# Side chains at the interface of a minibinder and a Paracoccaceae protein

The target is a protein from Paracoccaceae annotated as RNA signal recognition particle, and the sequence may cover just one domain of it.

Target sequence: MGYIQGFLIAVPKAKKQAYIDSARASAPIFKEYGALRVVETWSETLPDGKITDFKRAVQATGDEAVVFAWIEWPDQETCAAASDRMQTDPRWSAMPEMPFDAQRMVWGGFAPIFDTADTGWPGAGFASSS

Starting binder, 80 residues: MKLIGKKKIDKKNLKGNVKDAVQFIFEYKDNIIYLTVIIDKNGKKYLLLILFKQEKIYFFEIESAEEAAKKFIEVLKELD

Predicted structure:
């Protein structure tokens, strides 16, 4: 069932293209590290919650969107090794500057506990082309 | 081909054994390309090319600016 590294990021709406560019530059390196899939999503509809919601989770302002993103890894060990490689890989020195406030980013690792791809649902996931 | 940007990479953003890096930003046939020359703490030099539209990265050890230019031209042929 793999391992999920998830992210919520408040990104200025004016910097959407810069964010996409950064993600495109990074994806080949994550694939080299063993990532199975990288998905970046840009908020369209984020309801206000009574107690909390996606915007509050990252303190997004009115001028910001929320990115809900994840990297699918084969296992936790591969994800951890990738994190270690990022600290020393010189290619990260040349990546586009992060177009967002990294202090408000939240992230973590998640072990899947149920996945309909394991149960025979047709058309697993959102990928429609390659 | 147009040079649309040049910057020295801020020391706080350097990773691992990198001592310095200078980045050039080019536009070529509707592609944005980052060309970065990296020198490590042992004096070794590298060329890093990021082709955003193609989602490709090339990383070469180089000895001179001439070698870097030749590698860049070879990679650009993939966009022709």
């Amino acid at each position: 069932m793999g391992y999920i590294q998830g992210f919520l990021i408040a990104v200025p709406k004016a910097k959407k293209q810069a964010y996409i560019d950064s993600a495109r530059a990074s994806a080949p390196i994550f694939k080299e590290y063993g990532a199975l899939r990288v998905v970046e999503t840009w908020s369209e509809t984020l309801p206000d919650g009574k107690i909390t919601d996606f915007k509050r989770a990252v303190q997004a302002t009115g001028d910001e969107a929320v990115v809900f993103a994840w990297i699918e890894w084969p296992d936790q060990e591969t994800c951890a090794a990738a994190s270690d490689r990022m600290q020393t890989d010189p290619r990260w020195s040349a990546m586009p500057e992060m177009p967002f406030d990294a202090q408000r980013m939240v992230w973590g690792g998640f072990a899947p506990i149920f996945d309909t791809a394991d149960t025979g649902w047709p058309g697993a996931g959102f990928a429609s082309s390659s | 081909m147009k040079l649309i940007g040049k910057k020295k990479i801020d020391k706080k953003n350097l990773k691992g054994n990198v001592k310095d890096a200078v980045q050039f930003i080019f536009e070529y046939k509707d592609n944005i390309i980052y060309l970065t020359v990296i020198i490590d703490k042992n004096g070794k030099k590298y060329l890093l090319l990021i082709l955003f539209k193609q989602e490709k990265i090339y990383f070469f050890e180089i000895e001179s600016a001439e070698e870097a230019a030749k590698k860049f031209i070879e990679v650009l042929k993939e966009l022709d």

The site spans a helical stretch of the target from D21 to I29, a mostly helical stretch from M86 to A94, and the loop residues M95, P96 and E97. All structures and binding effects here are computed, and none is an experimental result.

Each candidate makes one or more replacements in the template, meaning the best binder so far. The first template is the starting binder.

## Candidate 1: I9N

Is I9N predicted to be a step backward for this binder? Yes, binding worsens greatly. Binder I9 lies in a loop and only grazes target S93, yet with the polar asparagine there, the binder cannot be placed reliably on the target. So faint a contact does not explain the loss. The isoleucine may instead support the binder's own shape.

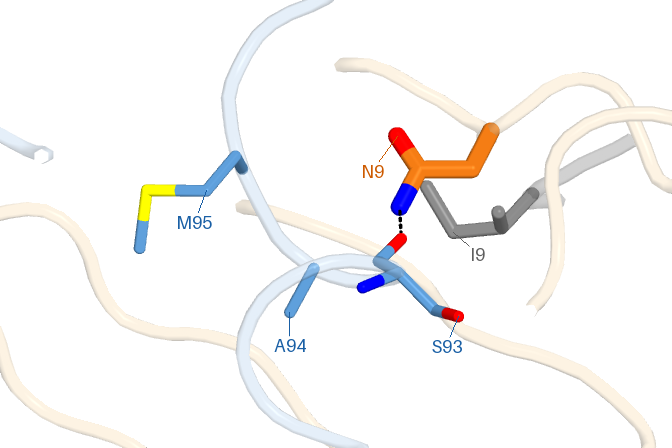
I9N beside target S93, A94 and M95, with the old side chain in gray, the new one in orange and target residues in blue. Here and below, any dashes link polar atoms that lie close in one sampled model; the discussion ignores those that don't recur across predictions.

## Candidate 2: Q23F

Does Q23F do anything to predicted binding at all? Yes, it weakens it severely. Q23, on the binder's second strand, hydrogen-bonds to the backbone of target A94. A phenylalanine side chain cannot make that bond and needs more room, either of which could explain why no dependable complex emerges.

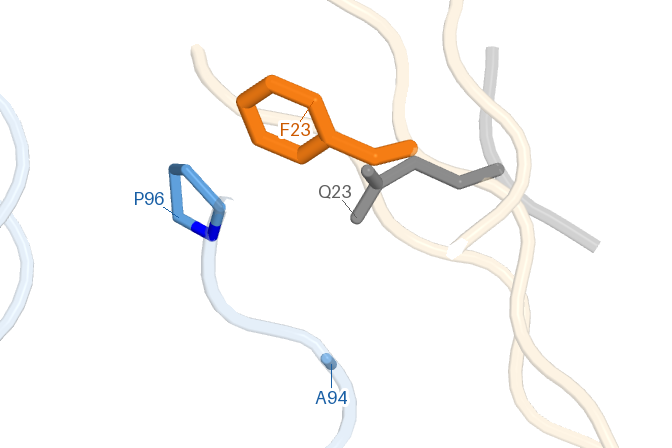
Q23F with target A94 and P96.

## Candidate 3: K15S + T36Y + L48W

Is the binder expected to bind worse after K15S + T36Y + L48W than the template does? Yes, far worse, and its position becomes uncertain. In the template, loop residue K15 rests against target W92 and makes a backbone hydrogen bond to S93. On the strands, T36 meets target A94, and L48 meets R91 and A94. Two large rings may crowd A94, while serine offers W92 little surface, but no single replacement can be blamed.

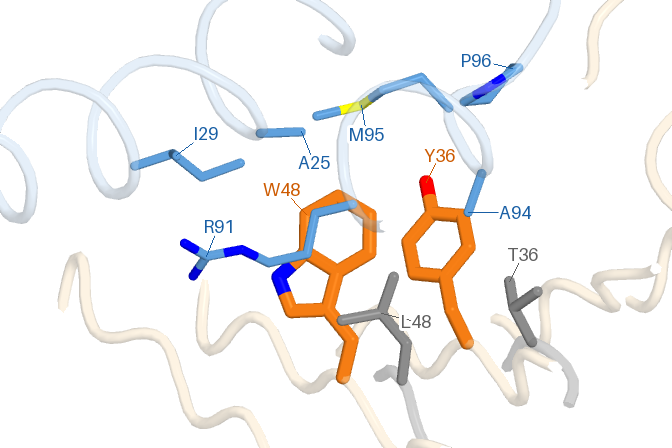
L48W and T36Y amid target A25, I29, R91, A94, M95 and P96.

## Candidate 4: V18H

Would V18H set predicted binding back? Yes, a long way. The binder's loop residue V18 sits against target P90, a small nonpolar side chain on a nonpolar ring. Histidine is larger and more polar, so it plausibly suits that spot poorly, though the modelled complex is too uncertain to show how.

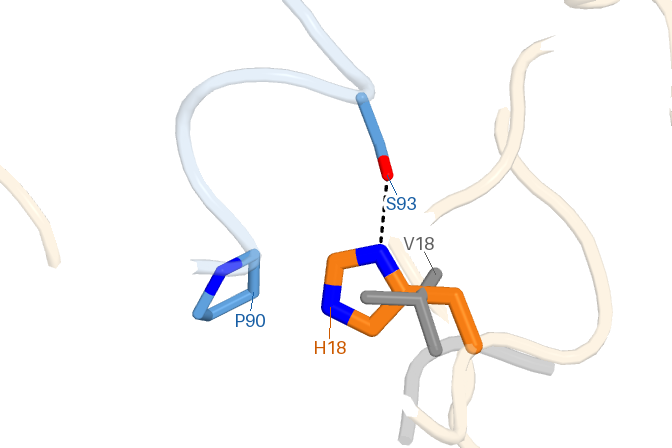
V18H near target P90 and S93.

## Candidate 5: K15P + F52I + I57P

Does K15P + F52I + I57P make any difference to computed binding? Yes, it weakens it drastically, leaving no trustworthy arrangement of the two proteins. In the template, binder K15 engages target W92 and S93, F52 touches D21, A25 and P96, and I57 touches I29. Proline restricts the backbone and lacks an amide hydrogen, which could disturb both the loop at 15 and the strand at 57. The result cannot be assigned to any one of the three.

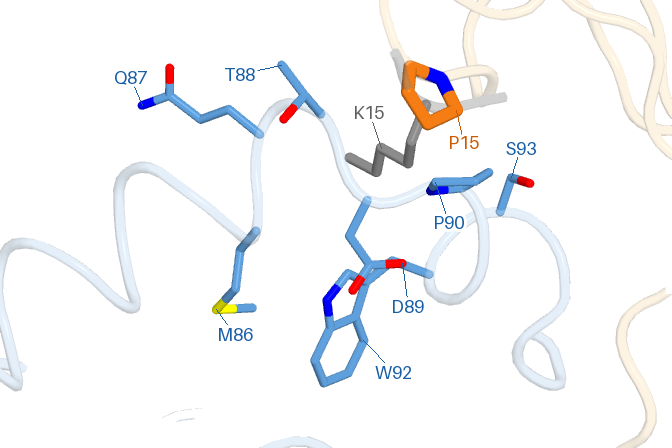
K15P alongside the target stretch from M86 to S93.

## Candidate 6: I38M

After I38M, is this a worse binder than the template in the predictions? No, it binds better. I38, on the binder's third strand, hardly reaches target P90, whereas M38 settles against it. The longer, more flexible methionine seems to close a gap while keeping the contact nonpolar. This candidate becomes the template.

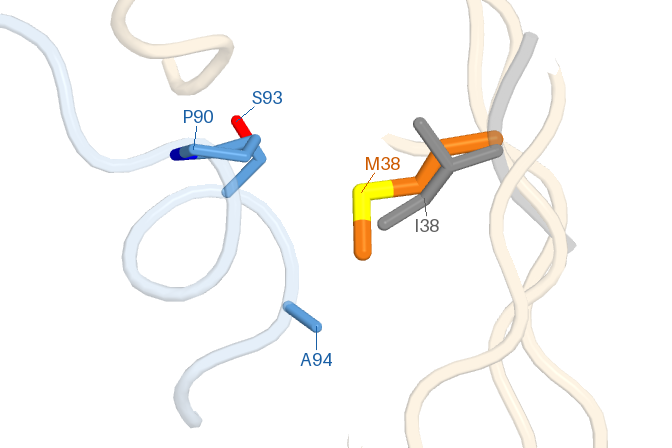
I38M facing target P90, S93 and A94.

## Candidate 7: T36V

Would T36V be a step backward for modelled binding? Yes, a large one, with no reliable docked position left. Binder T36 lies on the third strand against target A94. Valine has nearly the same shape but puts a methyl group in place of the hydroxyl. That suggests the hydroxyl matters, although the contact with A94 does not reveal why.

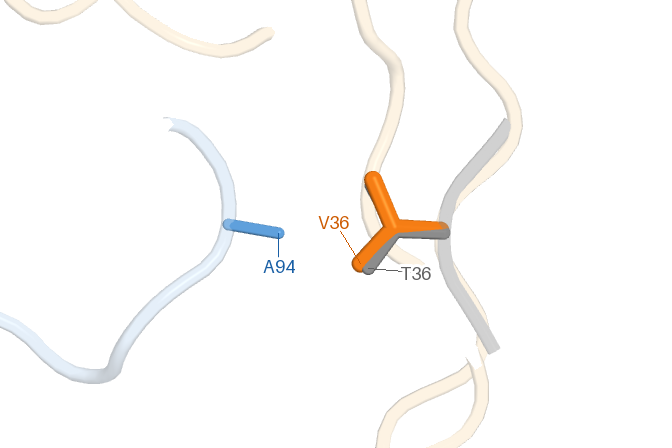
T36V next to target A94.

## Candidate 8: F52I

Does F52I alone do anything to predicted binding? Yes, it strengthens it greatly. The binder's loop residue F52 touches target D21, A25 and P96. I52 keeps D21 and A25, gives up P96, and gains both close contact with R24 and a backbone hydrogen bond to it. Elsewhere, binder L48 leaves target A94.

The smaller side chain may let the loop sit more snugly on this helix. F52I joins the template, despite having been part of the much weaker candidate 5.

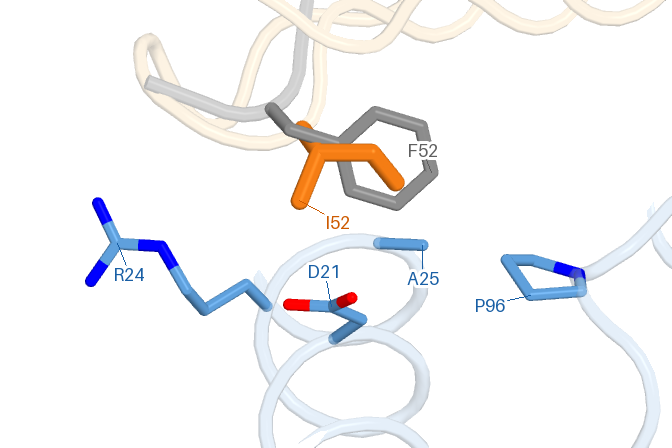
F52I with target D21, R24, A25 and P96.

## Candidate 9: N13K + N31D + I57L

Is predicted binding worse with N13K + N31D + I57L than with the template? No, it is about the same. The binder's loop residue N13 only brushes target W92 and S93, while K13 forms a salt bridge with E97 and a hydrogen bond to the M95 backbone. Binder position 31 has no lasting target contact either way. At 57, leucine keeps target I29 and trades P28 for R91. The new polar contacts bring no net gain, and the template stays.

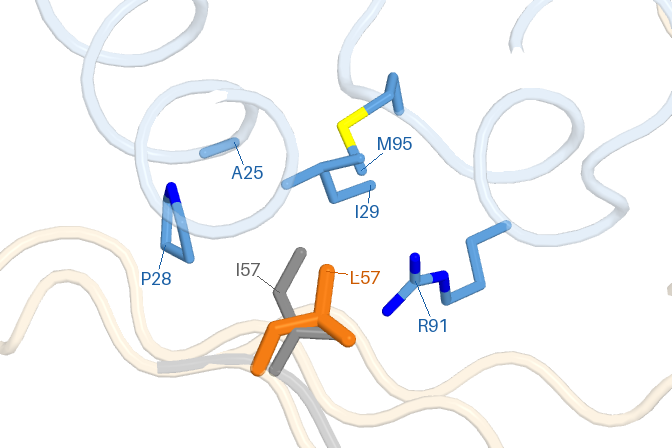
I57L among target A25, P28, I29, R91 and M95.

## Candidate 10: I50L

Is I50L expected to be a step backward? Yes, binding worsens. I50, on the binder's fourth strand, touches both target A25 and M95, linking the two parts of the site. Leucine holds only M95, and although binder L48 regains A94, that does not compensate. Isoleucine branches closer to the backbone, which probably helps it meet A25.

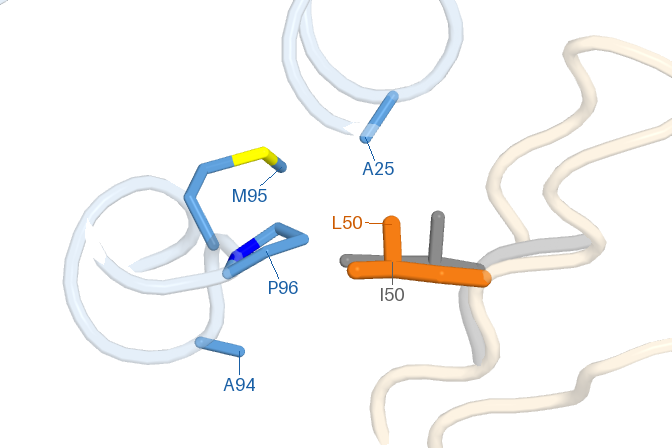
I50L with target A25, A94, M95 and P96.

## Candidate 11: I57L

Does I57L on its own change predicted binding at all? Not really, it is neutral. On the binder's fifth strand, I57 lies against target P28 and I29, and L57 retains just I29. This nonpolar patch appears to accept either branching pattern. The template keeps isoleucine.

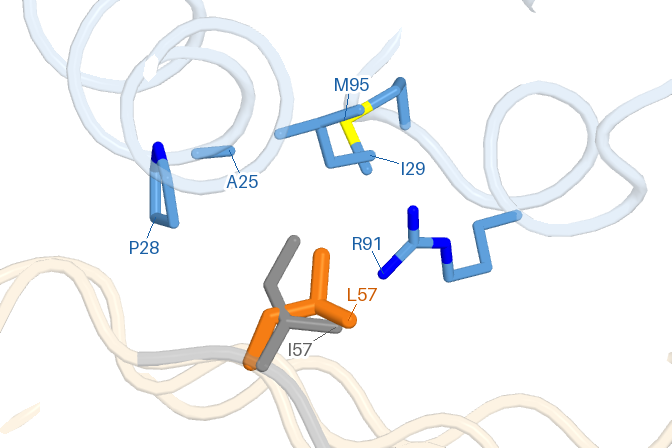
I57L near target A25, P28, I29, R91 and M95.

## Candidate 12: I57T

Does the binder come out worse than the template after I57T? Yes, it is predicted to bind far worse. Binder T57 loses isoleucine's firm contact with target P28 and I29, and merely skims A25, P28 and R91. Since leucine is tolerated, the likely requirement is enough nonpolar bulk to reach I29, which the short, polar threonine lacks.

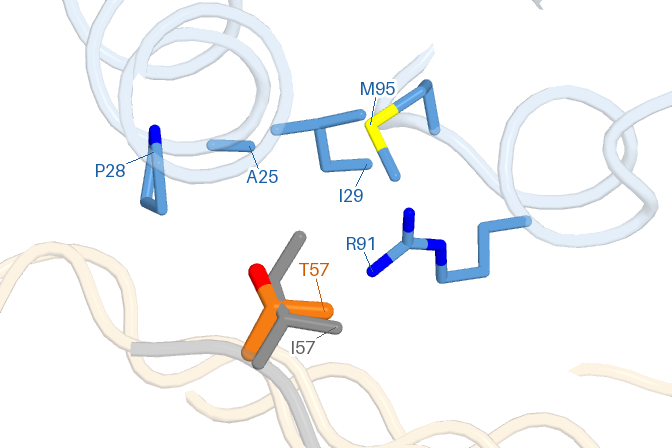
I57T beside target A25, P28, I29, R91 and M95.

## Candidate 13: K15P

Would K15P by itself be a step backward in the predictions? Yes, binding worsens sharply. Binder K15 lays its long side chain against target W92 and makes a backbone hydrogen bond to S93. Proline loses both and touches P90 instead. Meanwhile binder V18 comes off P90 and binder I9 meets A94, suggesting that the loop shifts. Such a disturbance could also have contributed to candidate 5's result.

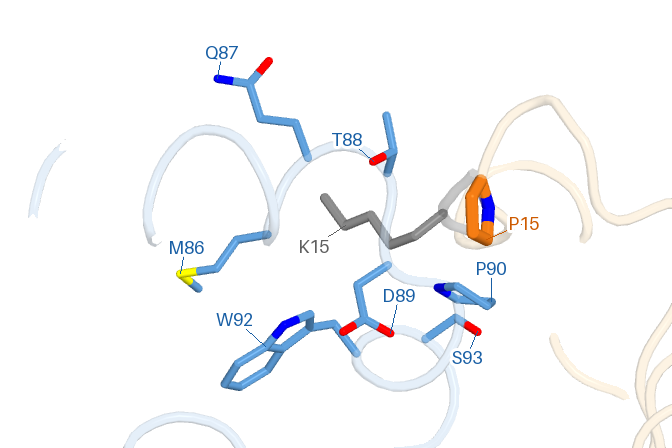
K15P by target residues M86 through S93, including P90 and W92.

## Candidate 14: I9Q

Does I9Q have any effect on computed binding? Yes, it weakens it. Binder Q9 turns a faint touch on target S93 into a hydrogen bond with its backbone. Binder K7 also gains a salt bridge with target E97, and L48 meets A94, but M38 loses P90. The added contacts evidently do not repay the cost. With asparagine also unfavorable, position 9 seems to prefer a nonpolar side chain.

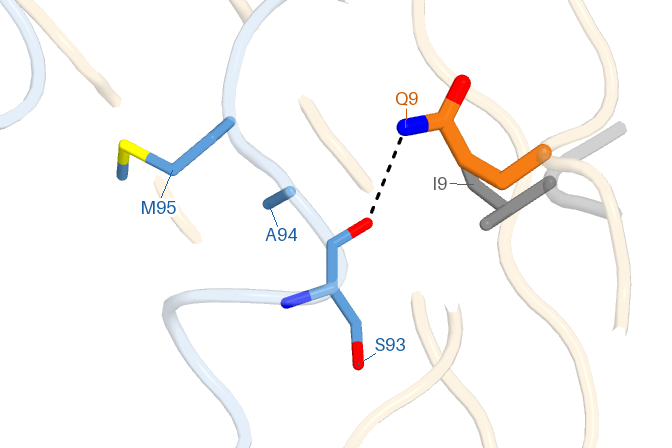
I9Q with target S93, A94 and M95.

## Candidate 15: E55D

Is the binder predicted to be worse after E55D than the template is? Yes, it binds worse. E55, on the binder's fifth strand, both lies along target R24 and forms a salt bridge with it. Aspartate, one methylene shorter, keeps the bridge but loses the side-by-side contact. Length therefore seems to count here as well as charge.

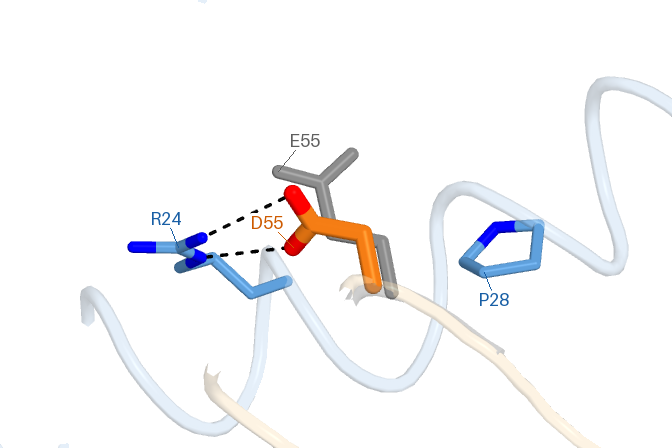
E55D near target R24 and P28.

## Candidate 16: N13K + L48V + I57L

Would N13K + L48V + I57L move predicted binding backward? No, it is a step forward. Binder K13 exchanges asparagine's glancing contacts with target W92 and S93 for a salt bridge with E97, which binder K7 now pairs with too. On the fourth strand, V48 touches target A94 where L48 touched R91. L57 takes up R91 while holding P28 and I29.

Candidate 9 shares N13K and I57L and is neutral, which hints at a role for the smaller valine. However, it also carries N31D, and L48V is never tried alone, so the credit belongs to the combination. All three enter the template.

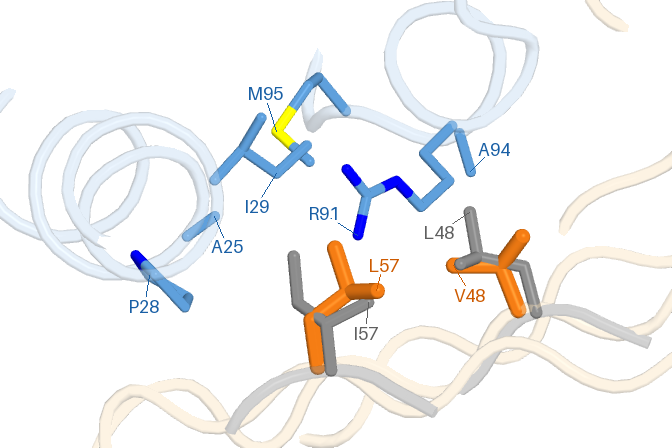
I57L and L48V amid target A25, P28, I29, R91, A94 and M95.

## Candidate 17: F59Y

Does F59Y do anything to modelled binding? Not really, it is about level. F59, on the binder's fifth strand, rests against target P90 and R91, and tyrosine keeps only R91. The ring's contact with the arginine may be enough, with binder V18 and M38 available to cover P90. The template retains phenylalanine.

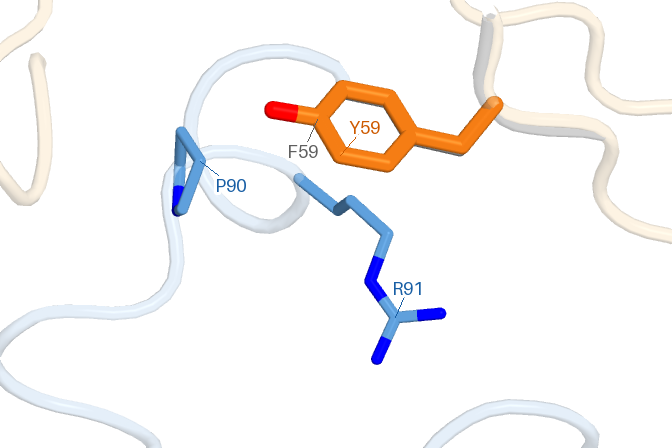
F59Y with target P90 and R91.

## Candidate 18: K7M

Is expected binding worse after K7M than in the template? No, it is much the same. K7, on the binder's first strand, forms a salt bridge with target E97, while the uncharged methionine has no persistent target contact. The bridge seems dispensable, perhaps because binder K13 can also pair with E97. K7 stays.

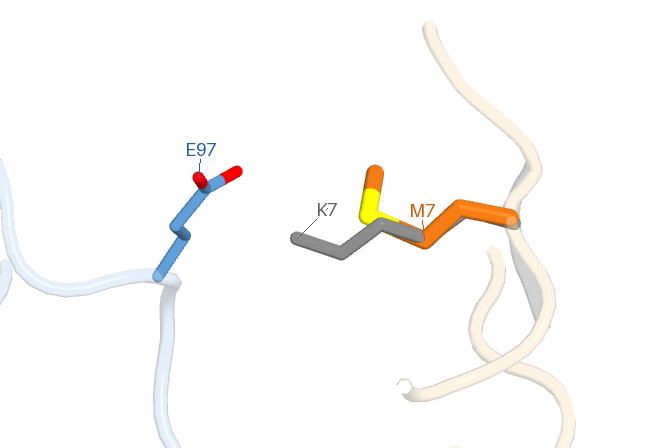
K7M near target E97.

## What this target wants from a binder

The best design overall is candidate 16, which carries N13K + L48V + I57L on top of I38M and F52I. It is predicted to bind far better than the starting binder, and its interface is modelled with confidence.

Final sequence: MKLIGKKKIDKKKLKGNVKDAVQFIFEYKDNIIYLTVMIDKNGKKYLVLILIKQEKLYFFEIESAEEAAKKFIEVLKELD

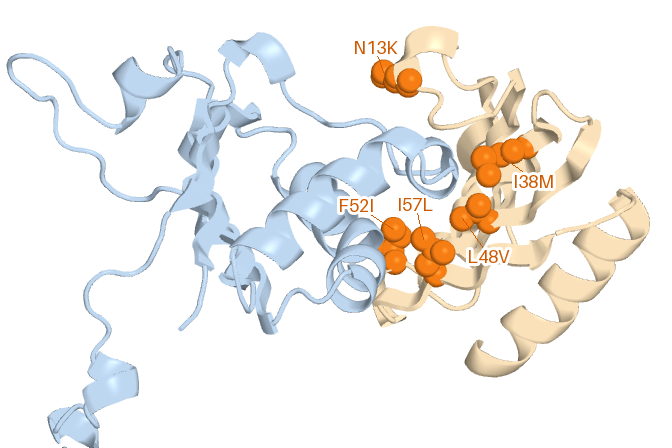
The whole final complex, with the target in pale blue, the binder in pale orange and side chains that differ from the start as orange spheres.

Along the target helix from D21 to I29, the predictions favor medium-sized, branched, nonpolar binder side chains. Isoleucine suits 52, against D21, R24 and A25, and also 50, between A25 and M95. Position 57 takes leucine or isoleucine against I29, and a full-length glutamate at 55 complements R24.

On the other stretch, they favor binder V18 and M38 against target P90, phenylalanine or tyrosine at 59 against R91, and compact T36 and V48 against A94, the valine being supported only in combination. Binder K15 covers target W92 and bonds to S93, and Q23 bonds to the A94 backbone. Binder G16, hydrogen-bonded to the Q87 backbone, and Y34, against P96, are never varied. Lysines at 7 and 13 pair with target E97, though the one at 7 appears optional.

The predictions argue against polar amides at binder position 9, proline at 15, histidine at 18, phenylalanine at 23, valine at 36, leucine at 50, aspartate at 55 and threonine at 57. Overall, they favor a close side-chain fit with the existing backbone hydrogen bonds preserved, and an extra polar contact is no guarantee of a gain.